Mutating a minibinder against an immunity protein 63 domain

The binder covered a surface of the target where helices, strands and loops came together, with aromatic and aliphatic side chains lying among many charged ones. The target was the Immunity protein 63 domain-containing protein of Monoglobus pectinilyticus, possibly a single domain of it, and the binder was an 87-residue miniprotein. All structures were computed, and every change in binding reflects how a predictive model scored that variant's interface, with nothing measured.

Target sequence: MMPVINDYEKKLILKNTEFLFKKGFIIIDEDSYCLIYSNGKVKFSIFYERYEEASDISVKFIKENESFSVGWISRIMDKNKQVNYKQKMENIFYLLKFIEQNYNSVTNIHVCKRVMGEVEKLFRDDKF

Starting binder: MSLSAGERFNFVNASPEDVAALFRLAAELKDSEDPDEKAAIKEQIFDRARRIDPAALHGAIDVYLALRAGKIEVEVDGDTVRVRRLD

Structure prediction before any mutation:
């Protein structure tokens, strides 16, 4: 069964995403598994990821129709990142703070593509 | 669990066939001990994910890392993927 984001957890996420509303985002979708914010150019999808039993935030560039993992963006860009997140909400709060602090980079598709190139290189070299 | 329609976000644009192929490749990569074979498998993952979505590559790498770390066990039968947590 896919893990759900309960009502209490959604309240905490709403509190920690106030900065998105100030940047013109609105919630365009909400269900048991995700919360999706959009400003018309970019979507942020907050969800629980079943394959790792973890959480992530996806950034989607609407015009280009391309999505990226903020989890991987943060792993490449944030050298002080915590390792081995076991609690789904703690990881979501970390990623929200990362987006707030690095907003211009996370919402820049060219930065996201460059980060993907670094992820590919790490994967080829088996340097995780 | 089954990974038919409803598995979301990193694989949202992937067909069940694509998801099964990526999970199979990740498992093959984890089991491989030959550097040339590993490199070939990685290129197959890149090729498949590139045709889907950049997020699909992220998902495939996450599956591989979870398998390598012993956090999950994966069984692929045709287009059906079963994932079991080991922690």
């Amino acid at each position: 069964m896919m893990p759900v984001i309960n009502d209490y957890e959604k309240k905490l996420i709403l509190k920690n995403t106030e900065f998105l509303f100030k940047k013109g985002f609105i919630i365009i979708d909400e269900d048991s598994y995700c919360l999706i914010y959009s400003n018309g150019k970019v979507k942020f999808s907050i969800f629980y990821e079943r394959y790792e039993e973890a959480s992530d935030i996806s950034v989607k560039f609407i015009k280009e129709n391309e999505s990226f993992s903020v989890g991987w963006i943060s792993r490449i860009m944030d050298k002080n990142k915590q390792v081995n997140y076991k609690q789904k909400m703690e990881n979501i709060f970390y990623l929200l703070k990362f987006i707030e602090q690095n907003y211009n980079s996370v919402t820049n598709i060219h930065v996201c593509k460059r980060v993907m190139g670094e992820v590919e290189k790490l994967f080829r070299d088996d340097k995780f | 669990m089954s990974l038919s329609a409803g598995e979301r976000f990193n694989f949202v644009n992937a067909s069940p066939e694509d998801v099964a192929a990526l999970f199979r490749l990740a498992a093959e990569l984890k089991d491989s001990e030959d550097p040339d074979e590993k490199a070939a498998i990685k290129e197959q993952i890149f090729d498949r994910a590139r045709r889907i979505d950049p997020a699909a590559l992220h998902g495939a790498i996450d599956v591989y890392l979870a398998l390598r770390a012993g956090k999950i066990e994966v069984e692929v039968d045709g287009d059906t993927v079963r994932v079991r947590r080991l922690d």

In the starting model, the binder's second and third helices lay against target W72, M116, E120, F123, R124 and F128. The start of the third helix met the target strand running from E66 to S69, and the binder's N-terminal loop reached toward target F47 and Y51. Mutations below always refer to the binder. Each variant was built on the baseline, the best design up to that point, and compared with it.

Variant 1. D53→S/I61→F was predicted to be strongly deleterious. Binder D53, in the loop before the third helix, had only grazed target S67, and serine made no lasting contact. Binder I61, within that helix, had packed against target W72, F123 and F128. Phenylalanine kept the last two and reached V119 and E120, but lost W72. The binder shifted, and its I45 came off target F123. The ring may have been too bulky for this site, although the two mutations could not be separated. The starting design remained the baseline.

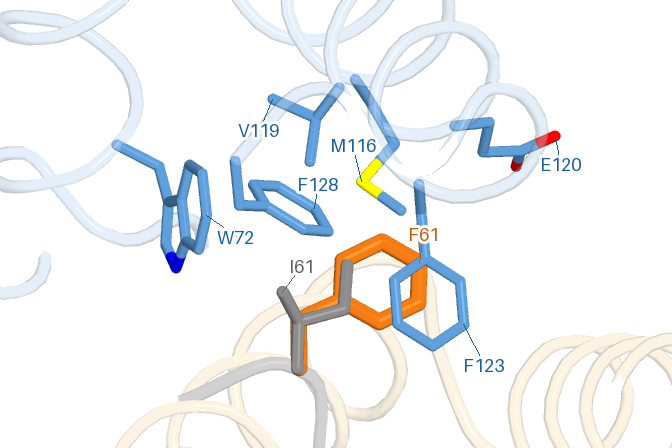
I61→F among target W72, M116, V119, E120, F123 and F128, with the old side chain in gray, the new one in orange and target residues in blue. These views use one predicted model apiece and draw its polar contacts as dashes; the text counts only contacts that most of the models share.

Variant 2. A66→L was predicted to be neutral. The alanine, in the third helix, had brushed target E52, while leucine found no steady partner. A salt bridge appeared between binder D62 and target R50 without a net benefit. The mutation was not kept.

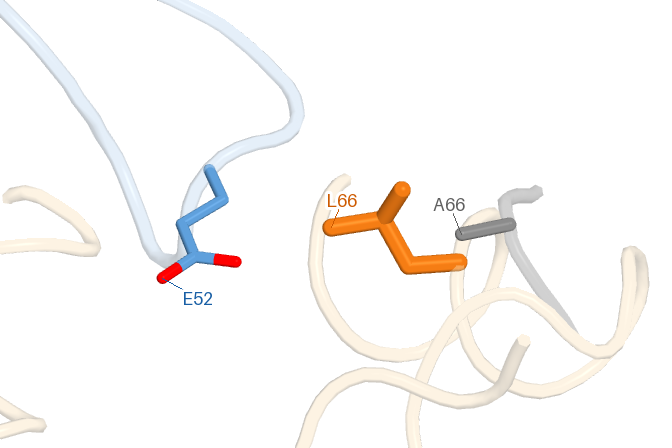
A66→L beside target E52.

Variant 3. With D53→W/L57→E, predicted affinity fell sharply. The model could not place this binder with confidence, so no new contacts could be read. Binder L57, in the third helix, had packed against target M116 and E120. A glutamate there would have put a charge against a methionine and next to another acid, while tryptophan would have added much bulk near target S67. Either could have been responsible, and both were discarded.

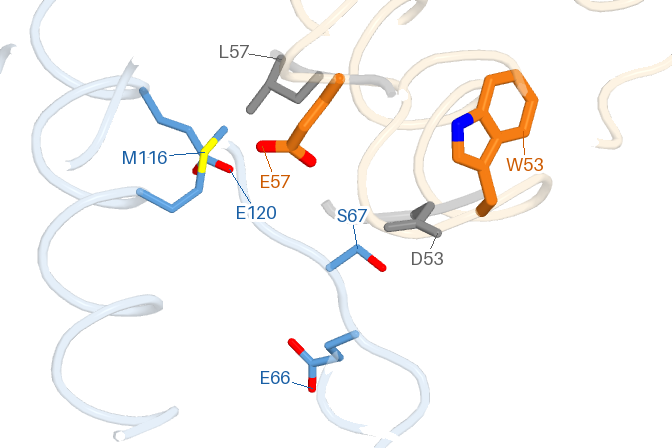
L57→E and D53→W with target E66, S67, M116 and E120.

Variant 4. E7→F was predicted to strengthen binding. In the N-terminal loop, the glutamate had made marginal contact with target R50, and the phenylalanine made similarly light contact with target Y51. The clearer changes lay elsewhere: binder R8 formed a salt bridge with target D31, and binder D53 settled against target E66 and S67. An aromatic neighbor may have suited the tyrosine, but so faint a contact suggested that the gain was partly indirect. This variant became the baseline.

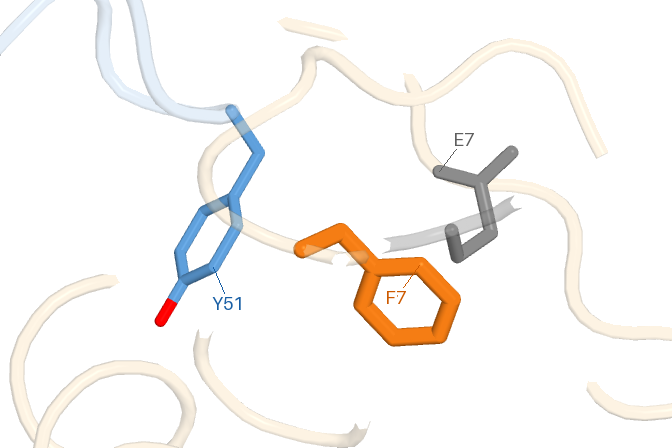
E7→F near target Y51, with the old binder laid onto the new pose.

Variant 5. E43→A was far inferior by the score. Binder E43, in the second helix, had formed a salt bridge with target R124, which alanine had neither the charge nor the length to replace. Binder R8 also lost its bridge to target D31, and binder D53 lost its packing on target E66 and a hydrogen bond to the S67 backbone. The charge pair at R124 therefore seemed to help seat the whole binder. E43 was retained.

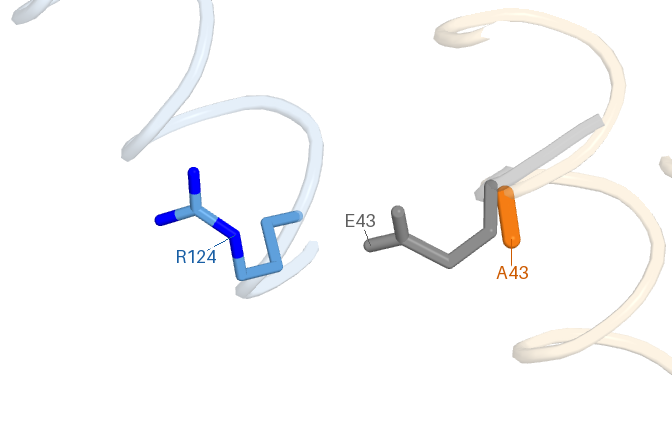
E43→A opposite target R124.

Variant 6. Predicted affinity fell with I61→M. Methionine kept the isoleucine's contacts with target W72, F123 and F128 and added V119, so the contacts alone did not explain the loss. Taken with the phenylalanine of variant 1, the result suggested that this aromatic site preferred a compact, branched side chain to a longer or larger one. The baseline was unchanged.

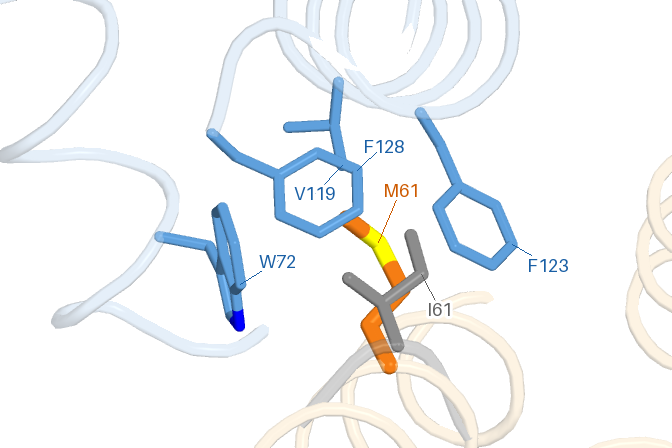
I61→M among target W72, V119, F123 and F128.

Variant 7. K71→R left predicted binding about where it was. The lysine, in a loop after the third helix, had been only loosely in touch with target E52, and arginine kept the positive charge without making a steady contact. The bridge from binder R8 to target D31 disappeared at no evident cost, which argued against its having driven the gain in variant 4. The variant was not adopted.

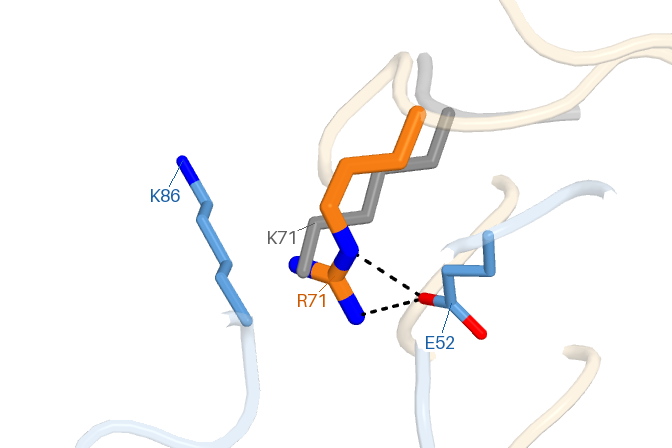
K71→R near target E52 and K86.

Variant 8. G6→F/A66→L was predicted to weaken binding greatly. Binder G6, in the N-terminal loop, had skimmed target F47, E49 and R50, whereas phenylalanine packed against target E53 and A54. Leucine at position 66 gave up the alanine's faint contact with target Y51. Binder D53 lost its packing on target E66 and its hydrogen bonds to S67. Since A66→L had been neutral on the starting design, suspicion fell on replacing the small, flexible glycine, but that mutation was not tested alone. Neither was kept.

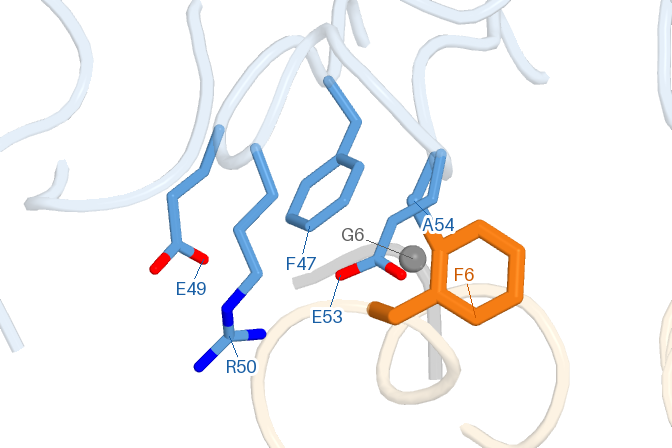
G6→F with target F47, E49, R50, E53 and A54.

Variant 9. S4→Q/R85→W was predicted to be highly deleterious. Position 4, in the N-terminal loop, had no stable target contact as either residue. Binder R85, in the second strand, had lain against target E53, and tryptophan lay against E52 instead. The pose moved, bringing binder V12 onto target F47 and breaking the bridge from binder R8 to target D31. Removing a positive charge beside an acidic loop was a plausible cause, though the pairing left this unproven. The baseline stood.

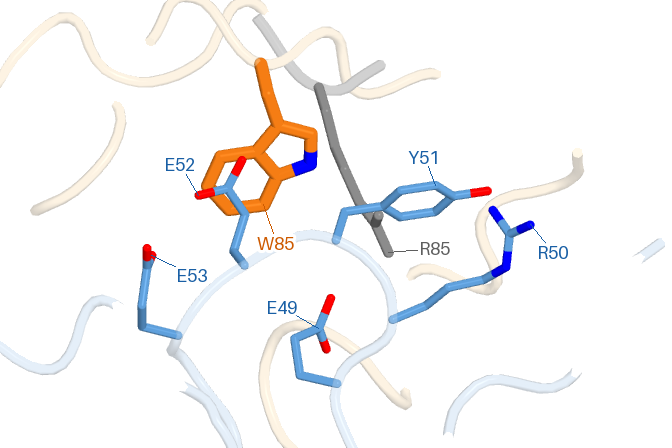
R85→W beside target E49, R50, Y51, E52 and E53.

Variant 10. Predicted affinity rose with F46→I/K71→R. Binder F46, in the second helix, had packed against target E120, F123 and R124, and the smaller isoleucine kept only F123 and R124. Binder K42 now packed against target R124, and binder Y64 exchanged its packing on target F123 for a hydrogen bond to D126. Arginine at position 71 remained as marginal to target E52 as lysine had been. Because K71→R alone had been neutral on this same baseline, F46→I was the likelier source of the gain, perhaps by letting the helices settle more comfortably. Both mutations entered the baseline.

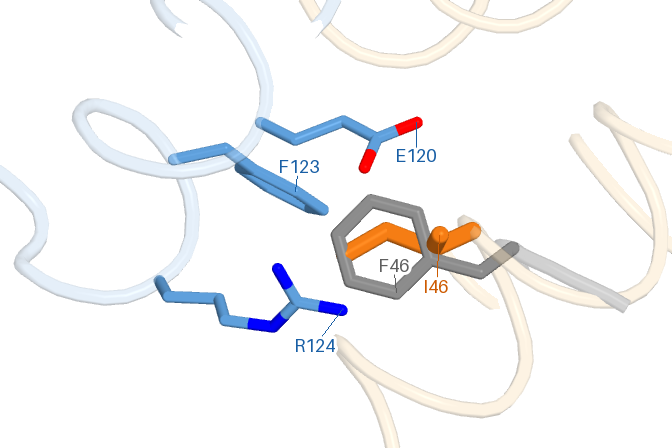
F46→I against target E120, F123 and R124.

Variant 11. L29→E/V83→A was inferior by the score. Binder L29, in the first helix, had packed against target F123, and binder V83, in the second strand, against target Y51. Neither replacement held its contact. Binder Y64 returned to target F123, but binder K42 lost its packing and backbone hydrogen bond at target R124, and binder D53 came off target E66. Each mutation took hydrophobic cover from an aromatic ring, so either or both could have mattered. They were dropped.

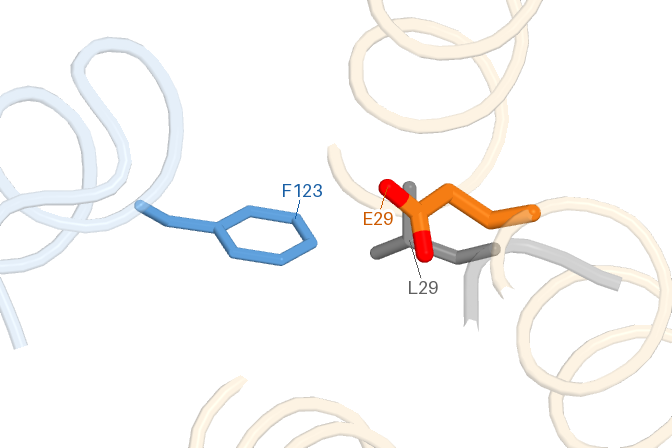
L29→E near target F123.

Variant 12. A66→L, made on the current baseline, was predicted to weaken binding. The alanine now packed against target E52, and leucine again made no steady contact. The pose shifted, and binder D53 lost its packing on target E66. The same mutation had been neutral when alanine only brushed the target, suggesting that the closer fit now left less room for a large side chain. A66 stayed.

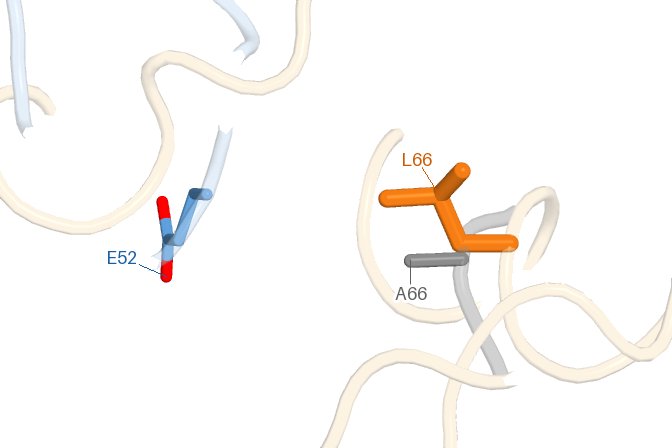
A66→L next to target E52.

Variant 13. S4→E/V12→D made no appreciable difference to predicted affinity. Both positions lay in the N-terminal loop, and residue 4 still had no regular contact with the target. At position 12, aspartate turned the valine's slight contact with target K60 into a salt bridge. The pair was not carried forward.

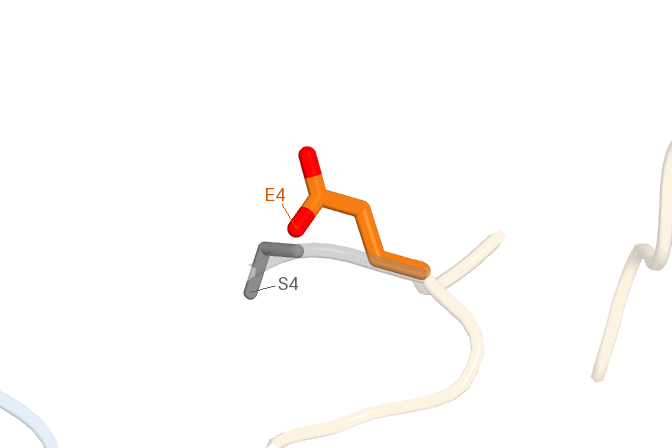
S4→E, with the old binder laid onto the new pose and no target residue close enough to be drawn.

Variant 14. V12→D alone was predicted to be neutral. The salt bridge to target K60 formed again in place of the valine's glancing contact, so S4→E had apparently not been masking a benefit. A charge pair made from a flexible loop may have repaid little more than the cost of giving up water and mobility. V12 remained in the baseline.

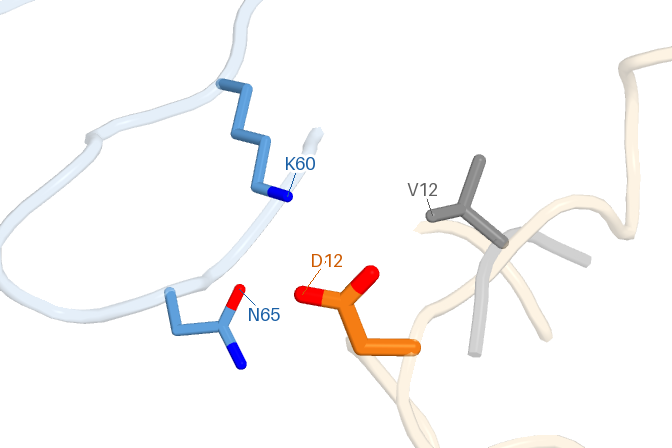
V12→D near target K60 and N65, with the old binder laid onto the new pose.

Variant 15. Y64→W was about level with the baseline by the score. The tyrosine, in the third helix, had hydrogen-bonded to target D126, while tryptophan packed against target F123 and F128. Binder K42 lost its packing on target R124. The added aromatic contact seemed roughly to offset these losses, and tyrosine was kept.

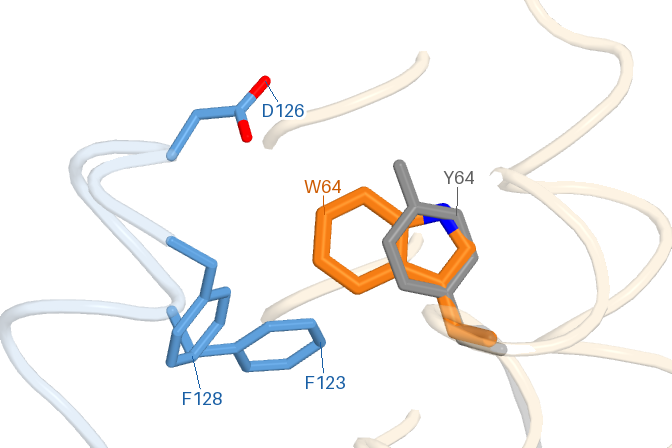
Y64→W with target F123, D126 and F128.

Variant 16. L3→E/D87→N was predicted to leave binding essentially unchanged. Binder L3 no longer had a steady contact in this baseline, and glutamate only grazed target Y51. At the C-terminus, asparagine lost the aspartate's tenuous contact with target K86. The two ends of the chain appeared to contribute little, and neither mutation was adopted.

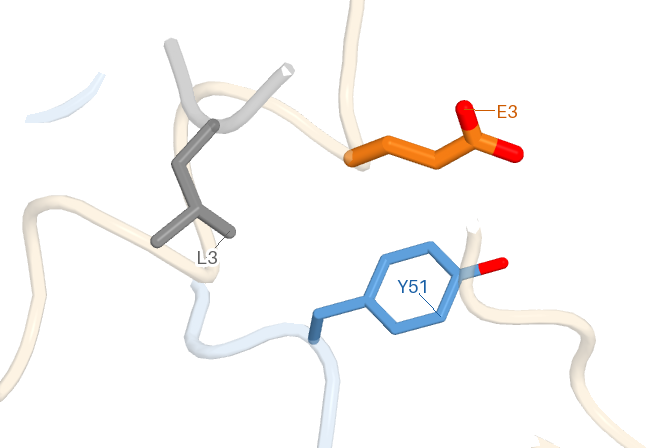
L3→E near target Y51, with the old binder laid onto the new pose.

Variant 17. D53→H brought a large fall in predicted affinity. The aspartate had packed against target E66 and S67 and hydrogen-bonded to both the backbone and the side chain of S67. Histidine kept none of this. The binder shifted, its P54 left target E66, and its Y64 lost the hydrogen bond to target D126. A short carboxylate seemed particularly suited to accepting hydrogen bonds along this strand, consistent with the poor results of the pairs that placed serine or tryptophan here. D53 was retained.

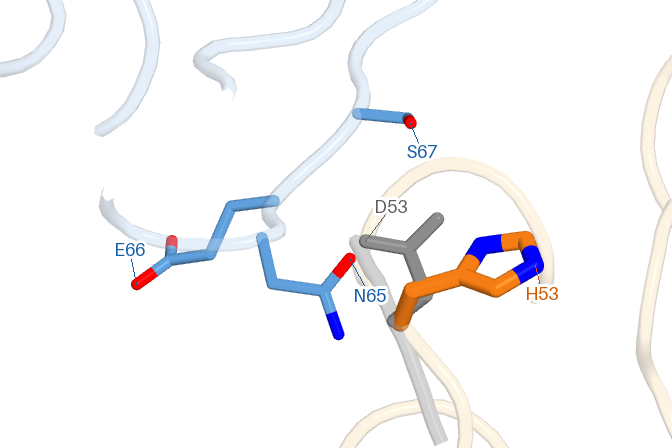
D53→H beside target N65, E66 and S67.

Variant 18. R85→Y was predicted to be deleterious. In this baseline the arginine packed against target Y51 and hydrogen-bonded to its backbone. Tyrosine made no lasting contact, and new packing between binder F9 and target S45 did not compensate. As with the tryptophan in variant 9, a ring appeared to be a poor substitute for a long, flexible, positive side chain beside this acidic loop. The mutation was rejected.

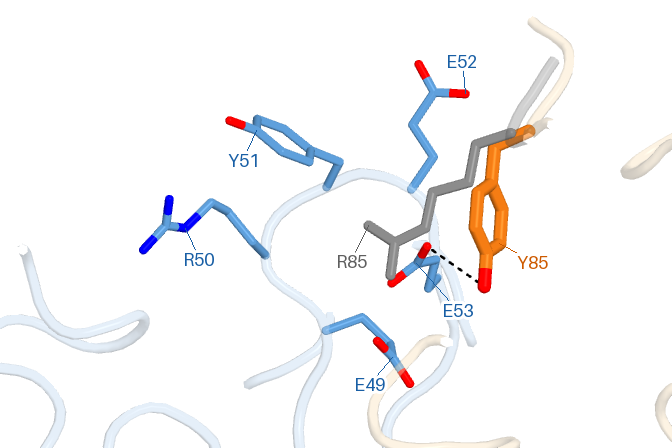
R85→Y beside target E49, R50, Y51, E52 and E53.

The best design was variant 10, which carried E7→F/F46→I/K71→R. It was far superior to the starting design by the score, and its interface was modelled with confidence.

Final binder: MSLSAGFRFNFVNASPEDVAALFRLAAELKDSEDPDEKAAIKEQIIDRARRIDPAALHGAIDVYLALRAGRIEVEVDGDTVRVRRLD

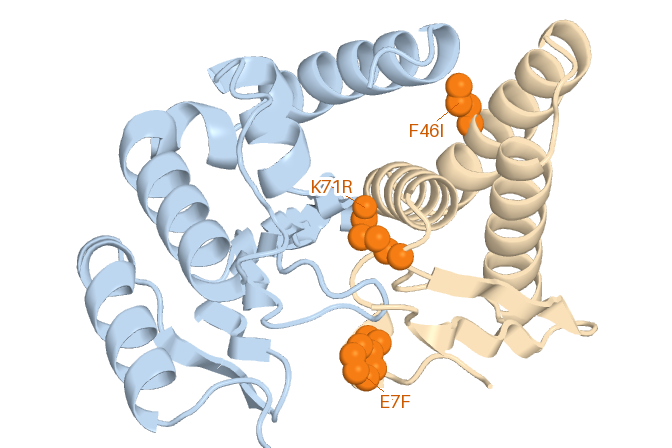
The final complex, with the target in pale blue, the binder in pale orange and the side chains that differ from the start as orange spheres.

The predictions favored a hydrophobic center covering target W72, M116, F123 and F128, supplied by binder L29, I45, I46, L57, I61 and L65. Isoleucine did better than methionine at position 61, and probably better than phenylalanine at 46. Around this center they favored two acidic anchors: binder E43 paired with target R124, and binder D53 hydrogen-bonded to target S67. Binder K42, H58, D62 and R68 added polar contacts but were never varied. Along the target loop bearing Y51 and E52, the preferred binder residues were phenylalanine at 7, a small side chain at 66 and arginine at 85, with V83 also packing on Y51.

The predictions disfavored removing either acidic anchor, enlarging position 66 in the final pose, and placing an aromatic ring at 85. Charges at hydrophobic positions 29 and 57, alanine at 83, and phenylalanine at 6 or 61 also fared badly, though only in paired mutations. Position 64 accepted tyrosine or tryptophan, and neither the charge changes near the chain ends nor an extra salt bridge to target K60 brought a predicted gain.